User: The target is a bacterial TPM domain-containing protein, and the binder is a 76-residue minibinder.

Target sequence: MKPKFLYNYFTDDELLRISNKIKNAERQTSGEIAVSIREYRKILEKKKSLRELAEKEFLRLEINKTKQGTGVLIFLLLSDRQFYILADDNINKITGEKVWTEIKDIMQEKFVCGEFCKGILYGIDEIGKILVQHFPLRPDDTNEISNRVVIQK

Starting binder: RRIRAYIHRIIKESASLAEAEREAREAKERLRRIEERARELGGDITTEITVVLEDDDGDDVNEYYFDDDGRLRRVR

Co-folded model of the target and the binder:
Amino acid sequence: MKPKFLYNYFTDDELLRISNKIKNAERQTSGEIAVSIREYRKILEKKKSLRELAEKEFLRLEINKTKQGTGVLIFLLLSDRQFYILADDNINKITGEKVWTEIKDIMQEKFVCGEFCKGILYGIDEIGKILVQHFPLRPDDTNEISNRVVIQK
Amino acid sequence: RRIRAYIHRIIKESASLAEAEREAREAKERLRRIEERARELGGDITTEITVVLEDDDGDDVNEYYFDDDGRLRRVR
Repeated sequence: MKPKFLYNYFTDDELLRISNKIKNAERQTSGEIAVSIREYRKILEKKKSLRELAEKEFLRLEINKTKQGTGVLIFLLLSDRQFYILADDNINKITGEKVWTEIKDIMQEKFVCGEFCKGILYGIDEIGKILVQHFPLRPDDTNEISNRVVIQK
Repeated sequence: RRIRAYIHRIIKESASLAEAEREAREAKERLRRIEERARELGGDITTEITVVLEDDDGDDVNEYYFDDDGRLRRVR
């Protein structure tokens, strides 16, 4: 009989808190945040790196399909107790690596203490702040998607 | 496009497909309730279930997913 790994890490209410945190973090940015939670590696994936799995998930979930290339994925693999943060190149060019390392280190500390939901919520919050700072959404853009933002040359 | 939480349950089973299907349908219903509750709160959770059956020696792996009609289908 196989264990139910998801519920060893998250309650139903905690999953709902994650969803709500994503919604709130995205309110003032055109950027997109996704959290993908997977219980196990598939047998054919045992030799693939965590990065390779996250890249496949990024494409599968179409996180790469924002207009400005501003998607971010938090990929959590419960069986390996690992996570990976994968961001579009436009975000990485602006932020550099140090901010990602600091976010990952704090998330890792919370995971080691068994605080998985708090770790994910922290990550969403910090990523959201980055997206709001660099890719803000104007209040009136939410009512009408405009094609008037054209970058020439 | 809305950003959402994605939950991918993978149900590993060495028993019959019938037992794996029962477990998968139970998991699917619980995850459906979470999806509905998230939507009511203005969020978005998308869930996905993969069933993995291993043969007796563990070398052959068959993967299954729920199609749009709710049927369990083998991945090709």

What is the site like?

Advisor: The binder's first strand pairs with the target backbone at Val35, Ile37 and Glu39. Alongside lies a helical surface of the target, running from Asp12 to Lys23. All structures and binding outcomes here are predictions, with no measurements behind them. Each candidate is compared with the template, the best design so far.

User: Is p.Ile34Leu/p.Val52Ile expected to increase the binder's affinity?

Advisor: Yes, an increase is expected. In the binder's first helix, Ile34 touches only target Asp12, whereas leucine also reaches Leu15 and Leu16. On the second strand, Val52 has no lasting partner, while the longer isoleucine meets target Ile43. Added hydrophobic contact probably helps, though neither replacement can be credited alone. Both enter the template.

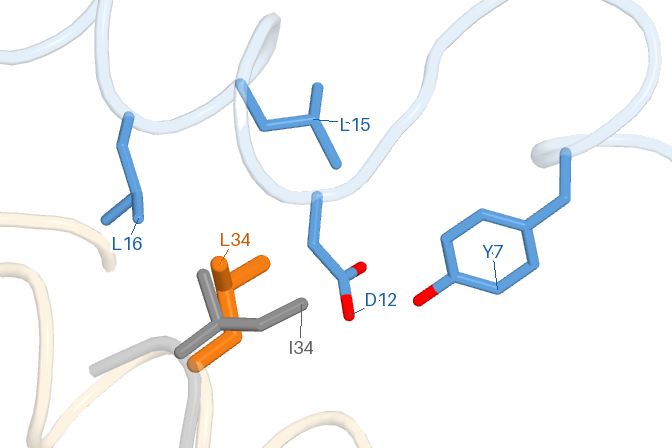
Binder p.Ile34Leu, with the old side chain gray, the new one orange, and target Tyr7, Asp12, Leu15 and Leu16 blue. The close-ups each come from a single predicted structure, whose polar contacts are dashed; the text follows the consensus of the predictions, so the two can differ.

User: Does p.Glu48Ser hurt binding?

Advisor: No, predicted binding is essentially unchanged. Glu48, on the binder's second strand, forms a salt bridge with target Arg60; serine only grazes target Ile151 and Lys153. The pose shifts, and binder Arg4 loses target Ile22 and Glu26. The bridge to Arg60 seems dispensable, but the template keeps glutamate.

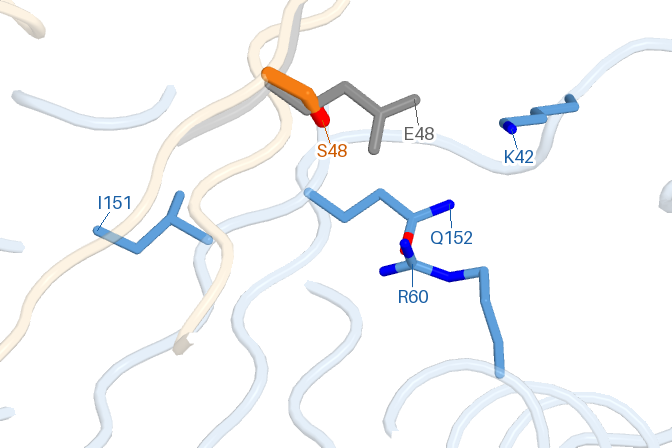
Binder p.Glu48Ser with target Lys42, Arg60, Ile151 and Gln152.

User: True or false: p.Arg2Ala makes this a weaker binder.

Advisor: False; its computed binding barely shifts. Arg2, in the binder's opening loop, lies against target Glu32 and pairs with its charge, while alanine holds no steady contact. A salt bridge near a chain end may be worth little when water competes for it. The template stands.

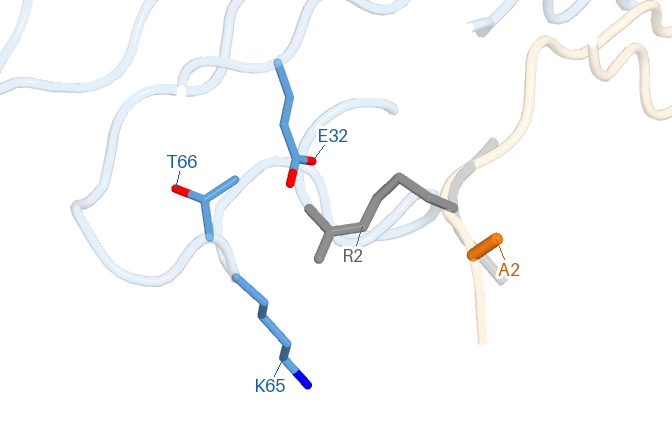
Binder p.Arg2Ala with target Glu32, Lys65 and Thr66.

User: Is p.Glu13Ser an improvement or a regression over the template?

Advisor: A predicted improvement. Neither residue at this first-strand position touches the target consistently, so direct contacts do not explain it. Elsewhere, binder Glu54 gains a salt bridge to target Lys2, and binder Arg4 stops resting against target Glu26. Ser13 is carried forward.

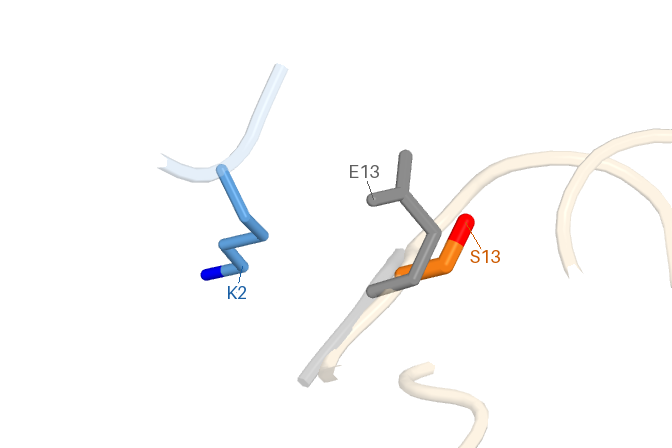
Binder p.Glu13Ser with target Lys2.

User: With Ser13 in place, do you think p.Arg2Ala pushes affinity up or down?

Advisor: Neither direction, the predictions suggest. Alanine gives up the arginine's contact with target Glu32, and the bridge from binder Glu54 to target Lys2 also disappears. Neither seems to contribute much, and the template is unchanged.

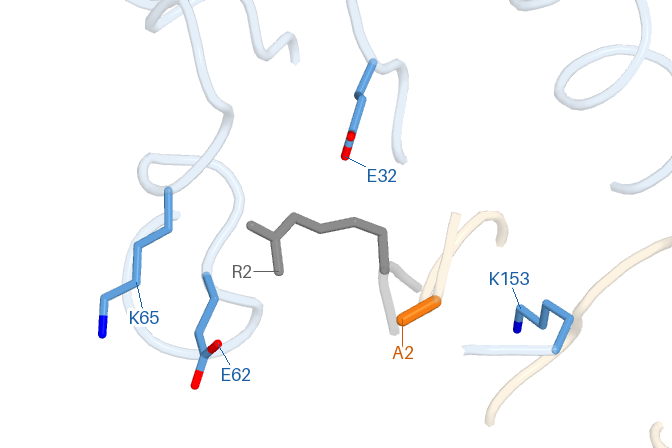
Binder p.Arg2Ala with target Glu32, Glu62, Lys65 and Lys153.

User: Is p.Lys12Ala expected to increase affinity?

Advisor: No; a decrease is expected. Lys12, on the binder's first strand, rests against target Tyr40, a contact alanine loses. Lysine's long, positively charged side chain plausibly suits that aromatic ring. The pose also shifts: binder Val61 takes over from Ile52 and Asp60 at target Ile43, and binder Glu63 pairs with target Lys42. Lys12 stays.

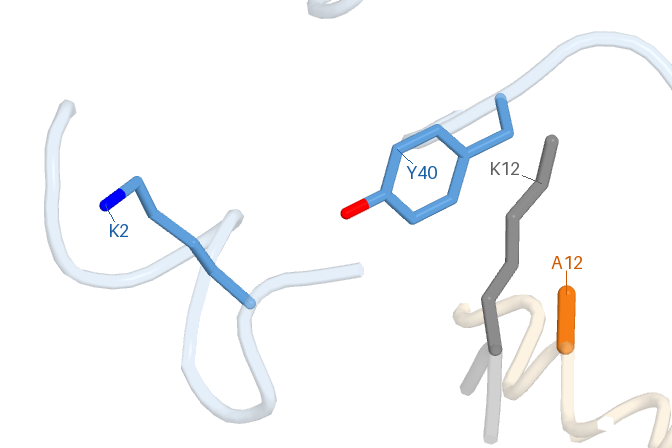
Binder p.Lys12Ala with target Lys2 and Tyr40.

User: Does p.Gly43Tyr/p.Arg76Phe hurt binding?

Advisor: Yes, it hurts predicted binding badly. Gly43, in the loop after the binder's first helix, only brushes target Ser19 and Lys23; tyrosine lies against target Leu16, Ser19 and Asn20, hydrogen bonding to the last. At the binder's tail, Phe76 keeps the arginine's contact with target Leu44 but loses Ile43. Binder Leu41 also loses target Leu16. The tyrosine may be too bulky, but the two effects cannot be separated. Neither replacement is kept.

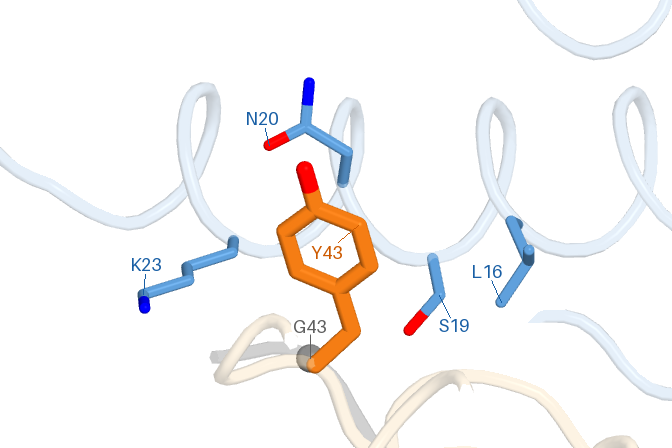
Binder p.Gly43Tyr with target Leu16, Ser19, Asn20 and Lys23.

User: True or false: p.Glu48Leu makes this a weaker binder.

Advisor: True, it is predicted to become much weaker. Leucine cannot form glutamate's salt bridge with target Arg60, and this candidate has no reliable placement from which to read contacts. Since serine is tolerated, the trouble may be a hydrophobic group in polar surroundings more than the missing bridge. Glu48 stays.

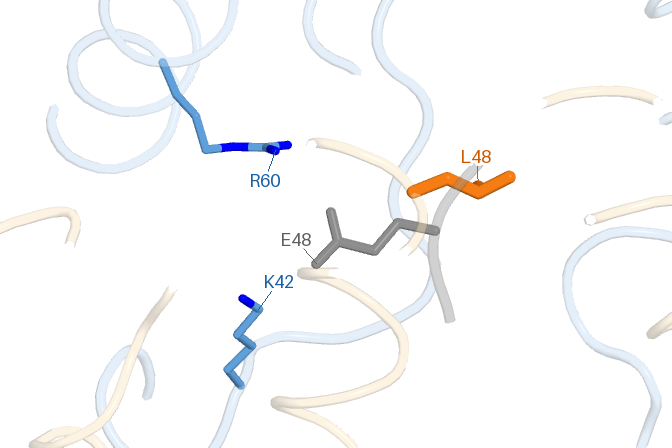
Binder p.Glu48Leu, overlaid on the template's pose, with target Lys42 and Arg60.

User: In terms of binding, is p.Gly42Tyr an improvement or a regression?

Advisor: A large predicted regression. Binder Gly42 sits in the loop after the first helix, just grazing target Lys23. With tyrosine, the complex cannot be modelled with confidence. Glycine allows backbone angles that other residues resist, and this turn may need them. The template keeps it.

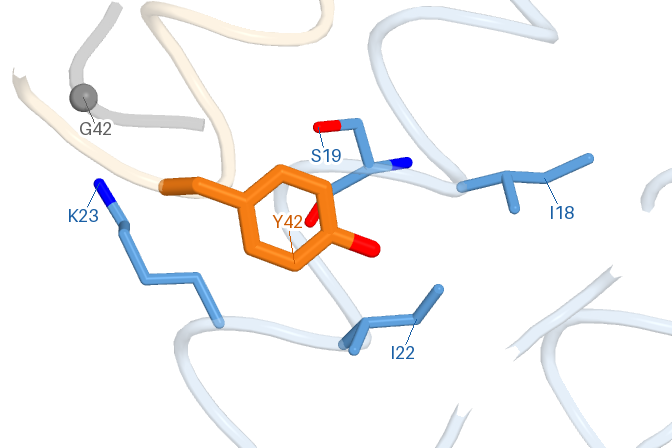
Binder p.Gly42Tyr, overlaid on the template's pose, with target Ile18, Ser19, Ile22 and Lys23.

User: In your view, does p.Gly43Thr push affinity up or down?

Advisor: Up, by prediction. Where glycine hardly meets the target, threonine fits against target Ser19 and Asn20 and hydrogen bonds to both the backbone and side chain of Ser19. A small hydroxyl-bearing residue seems well matched to this polar patch. Binder Gly42 also gains a backbone hydrogen bond to target Lys23, and binder Ile7 reaches target Ile37. Thr43 joins the template.

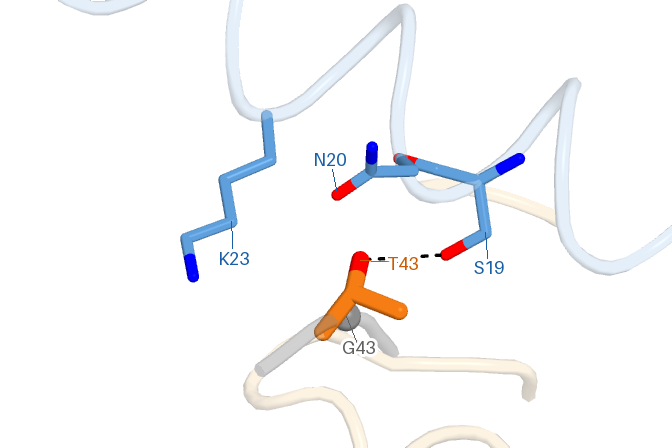
Binder p.Gly43Thr with target Ser19, Asn20 and Lys23.

User: Is p.Lys12Ile expected to increase affinity?

Advisor: No; a large decrease is expected. The lysine's contact with target Tyr40 disappears, isoleucine finds no stable partner, and the binder adopts a different pose. Branched hydrophobic bulk apparently cannot stand in for lysine's reach and charge, so Lys12 remains.

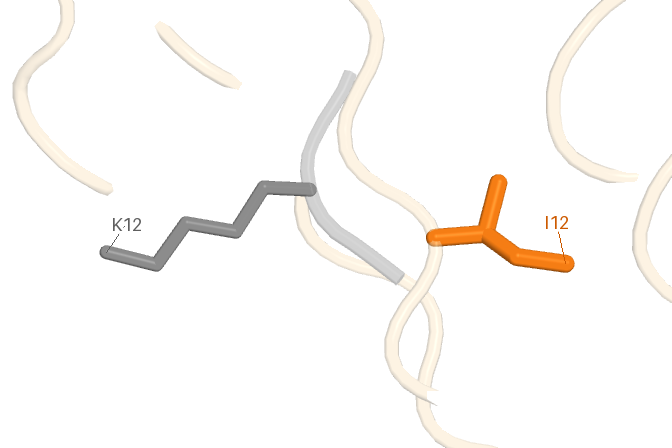
Binder p.Lys12Ile, with the template overlaid on the candidate's pose.

User: Does p.Lys12Gln hurt binding?

Advisor: Yes, it hurts modelled binding. Glutamine still touches target Tyr40, so contact alone seems insufficient, and lysine's positive charge may matter. Elsewhere, binder Arg4 loses its salt bridge to target Glu26, binder Ile7 loses target Ile37, and binder Val61 replaces Asp60 against target Ile43. The template stands.

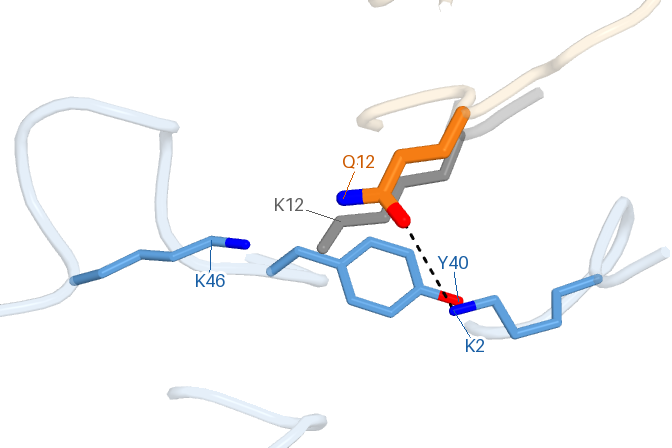
Binder p.Lys12Gln with target Lys2, Tyr40 and Lys46.

User: True or false: p.Arg2Ala weakens the template now that it carries Thr43.

Advisor: False; predicted binding hardly moves. Here arginine bridges to target Glu26 and Glu32, which alanine only skims. Binder Arg4 also loses target Ile22 and Glu26, but binder Arg1 gains hydrogen bonds to the target backbone at Glu26 and Thr29, perhaps compensating. The replacement is not adopted.

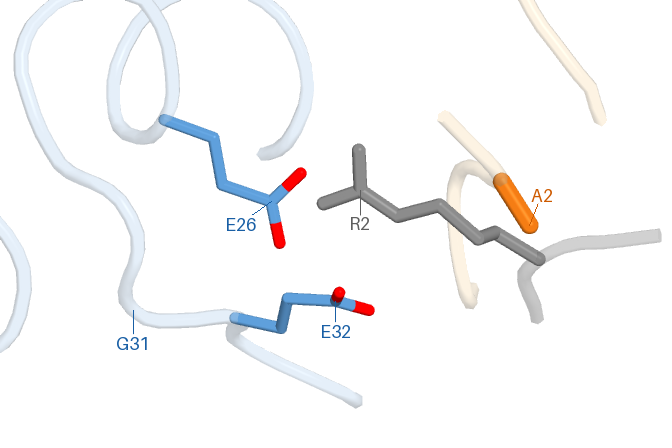
Binder p.Arg2Ala with target Glu26, Gly31 and Glu32.

User: Is the p.Glu48Pro candidate an improvement or a regression?

Advisor: A severe regression is predicted. Proline cannot supply the salt bridge to target Arg60, and no trustworthy pose emerges. It also lacks an amide hydrogen and constrains the backbone, so it probably distorts the binder's second strand in a way serine does not. Glu48 stays.

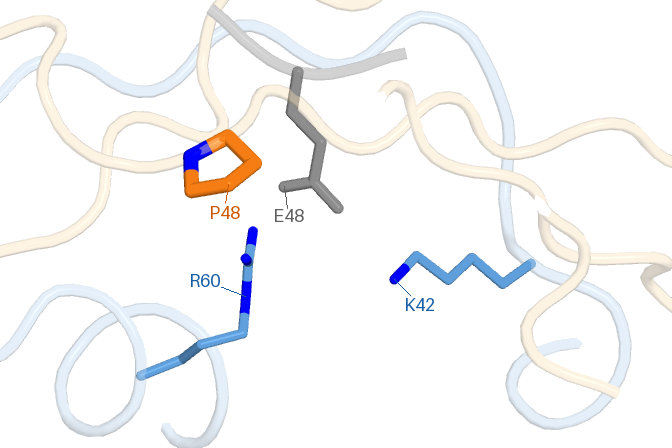
Binder p.Glu48Pro, overlaid on the template's pose, with target Lys42 and Arg60.

User: Would you say p.Ile7Leu/p.Thr43Ile pushes affinity up or down?

Advisor: Down, and sharply, in the predictions. On the binder's first strand, Leu7 touches target Leu15 and Ile37 just as isoleucine does. In the loop, Ile43 keeps target Ser19 and Asn20 and adds Leu16, but loses both of threonine's hydrogen bonds to Ser19. The missing hydroxyl is a plausible cause, although the altered shape at position 7 may contribute. Neither replacement is kept.

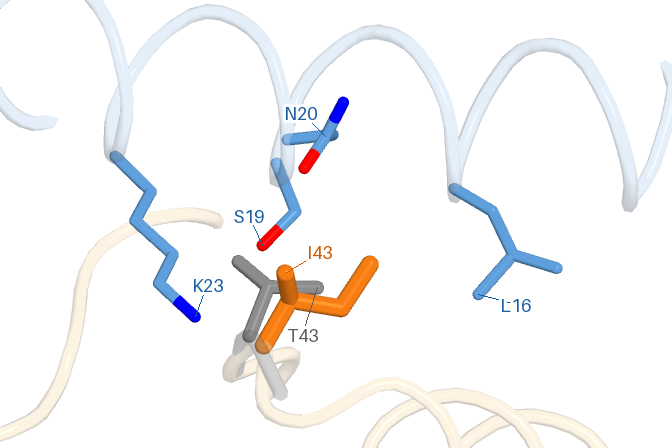
Binder p.Thr43Ile with target Leu16, Ser19, Asn20 and Lys23.

User: Is p.Gly42Ser expected to increase affinity?

Advisor: No; a steep decrease is expected. Binder Gly42 makes a backbone hydrogen bond to target Lys23, while the serine candidate's placement is too uncertain to assign contacts. That a small side chain fares poorly, like tyrosine, suggests the loop depends on glycine's conformational freedom. Gly42 remains.

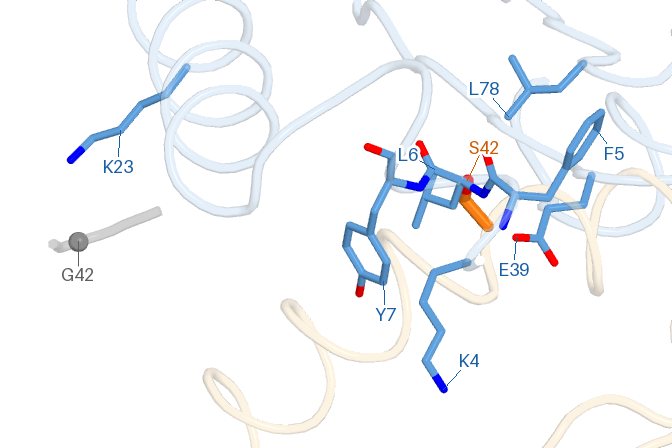
Binder p.Gly42Ser, overlaid on the template's pose, with target residues including Lys4, Tyr7, Lys23 and Glu39.

User: Does p.His8Tyr/p.Arg30Tyr hurt binding?

Advisor: Yes, computed binding suffers. On the binder's first strand, Tyr8 keeps histidine's backbone bonds to target Ile37 and Glu39 and its contact with Arg38, adding Lys42. In the first helix, Tyr30 still meets target Tyr7 and reaches Met1, Lys2 and Pro3, but trades arginine's salt bridge with target Asp12 for a hydrogen bond and packing. The pose shifts, binder Arg37 pairs with Asp12 instead, and binder Asp44 loses its backbone bond to target Ser19. The rearrangement may outweigh the added contacts, though neither replacement can be blamed alone. The template stands.

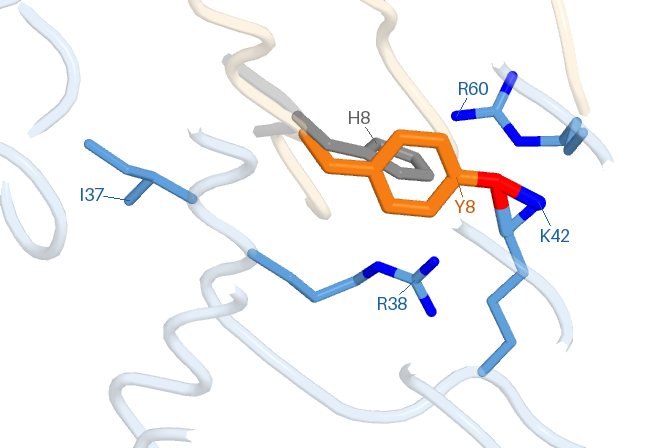
Binder p.His8Tyr with target Ile37, Arg38, Lys42 and Arg60.

User: Which design is best overall?

Advisor: The one carrying p.Glu13Ser/p.Ile34Leu/p.Gly43Thr/p.Val52Ile. It is predicted to bind far better than the starting binder, with a confidently modelled interface.

Final binder: RRIRAYIHRIIKSSASLAEAEREAREAKERLRRLEERARELGTDITTEITVILEDDDGDDVNEYYFDDDGRLRRVR

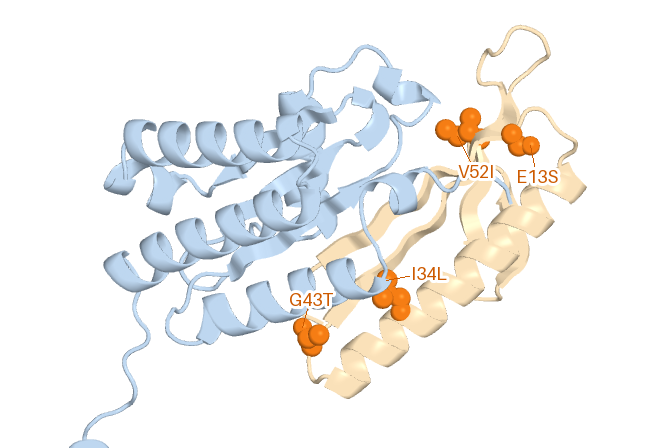
The whole final complex, with the target pale blue, the binder pale orange, and side chains that differ from the start as orange spheres.

User: What does this target want from a binder?

Advisor: The predictions favor a strand that pairs with target Val35, Ile37 and Glu39 through the backbone of binder residues 4, 6 and 8, with Lys12 farther along against target Tyr40. Beside it, hydrophobic binder residues Ile7, Leu34, Leu41 and Ile45 cover target Leu15 and Leu16, and binder Arg30 pairs with target Asp12. Binder Ile52 meets target Ile43, although its benefit is seen only together with Leu34. In the binder's loop, they favor glycine at 42 and threonine at 43, hydrogen bonded to target Lys23 and Ser19 respectively. Binder Ser13 is preferred to glutamate for reasons the contacts leave open.

The salt bridges from binder positions 2 and 48 appear optional, but leucine and proline at 48 are strongly disfavored. The predictions also argue against a side chain at 42 and against alanine, isoleucine or glutamine at 12. Larger residues at 43 and tyrosines at 8 and 30 look unfavorable too, though that evidence comes only from paired replacements.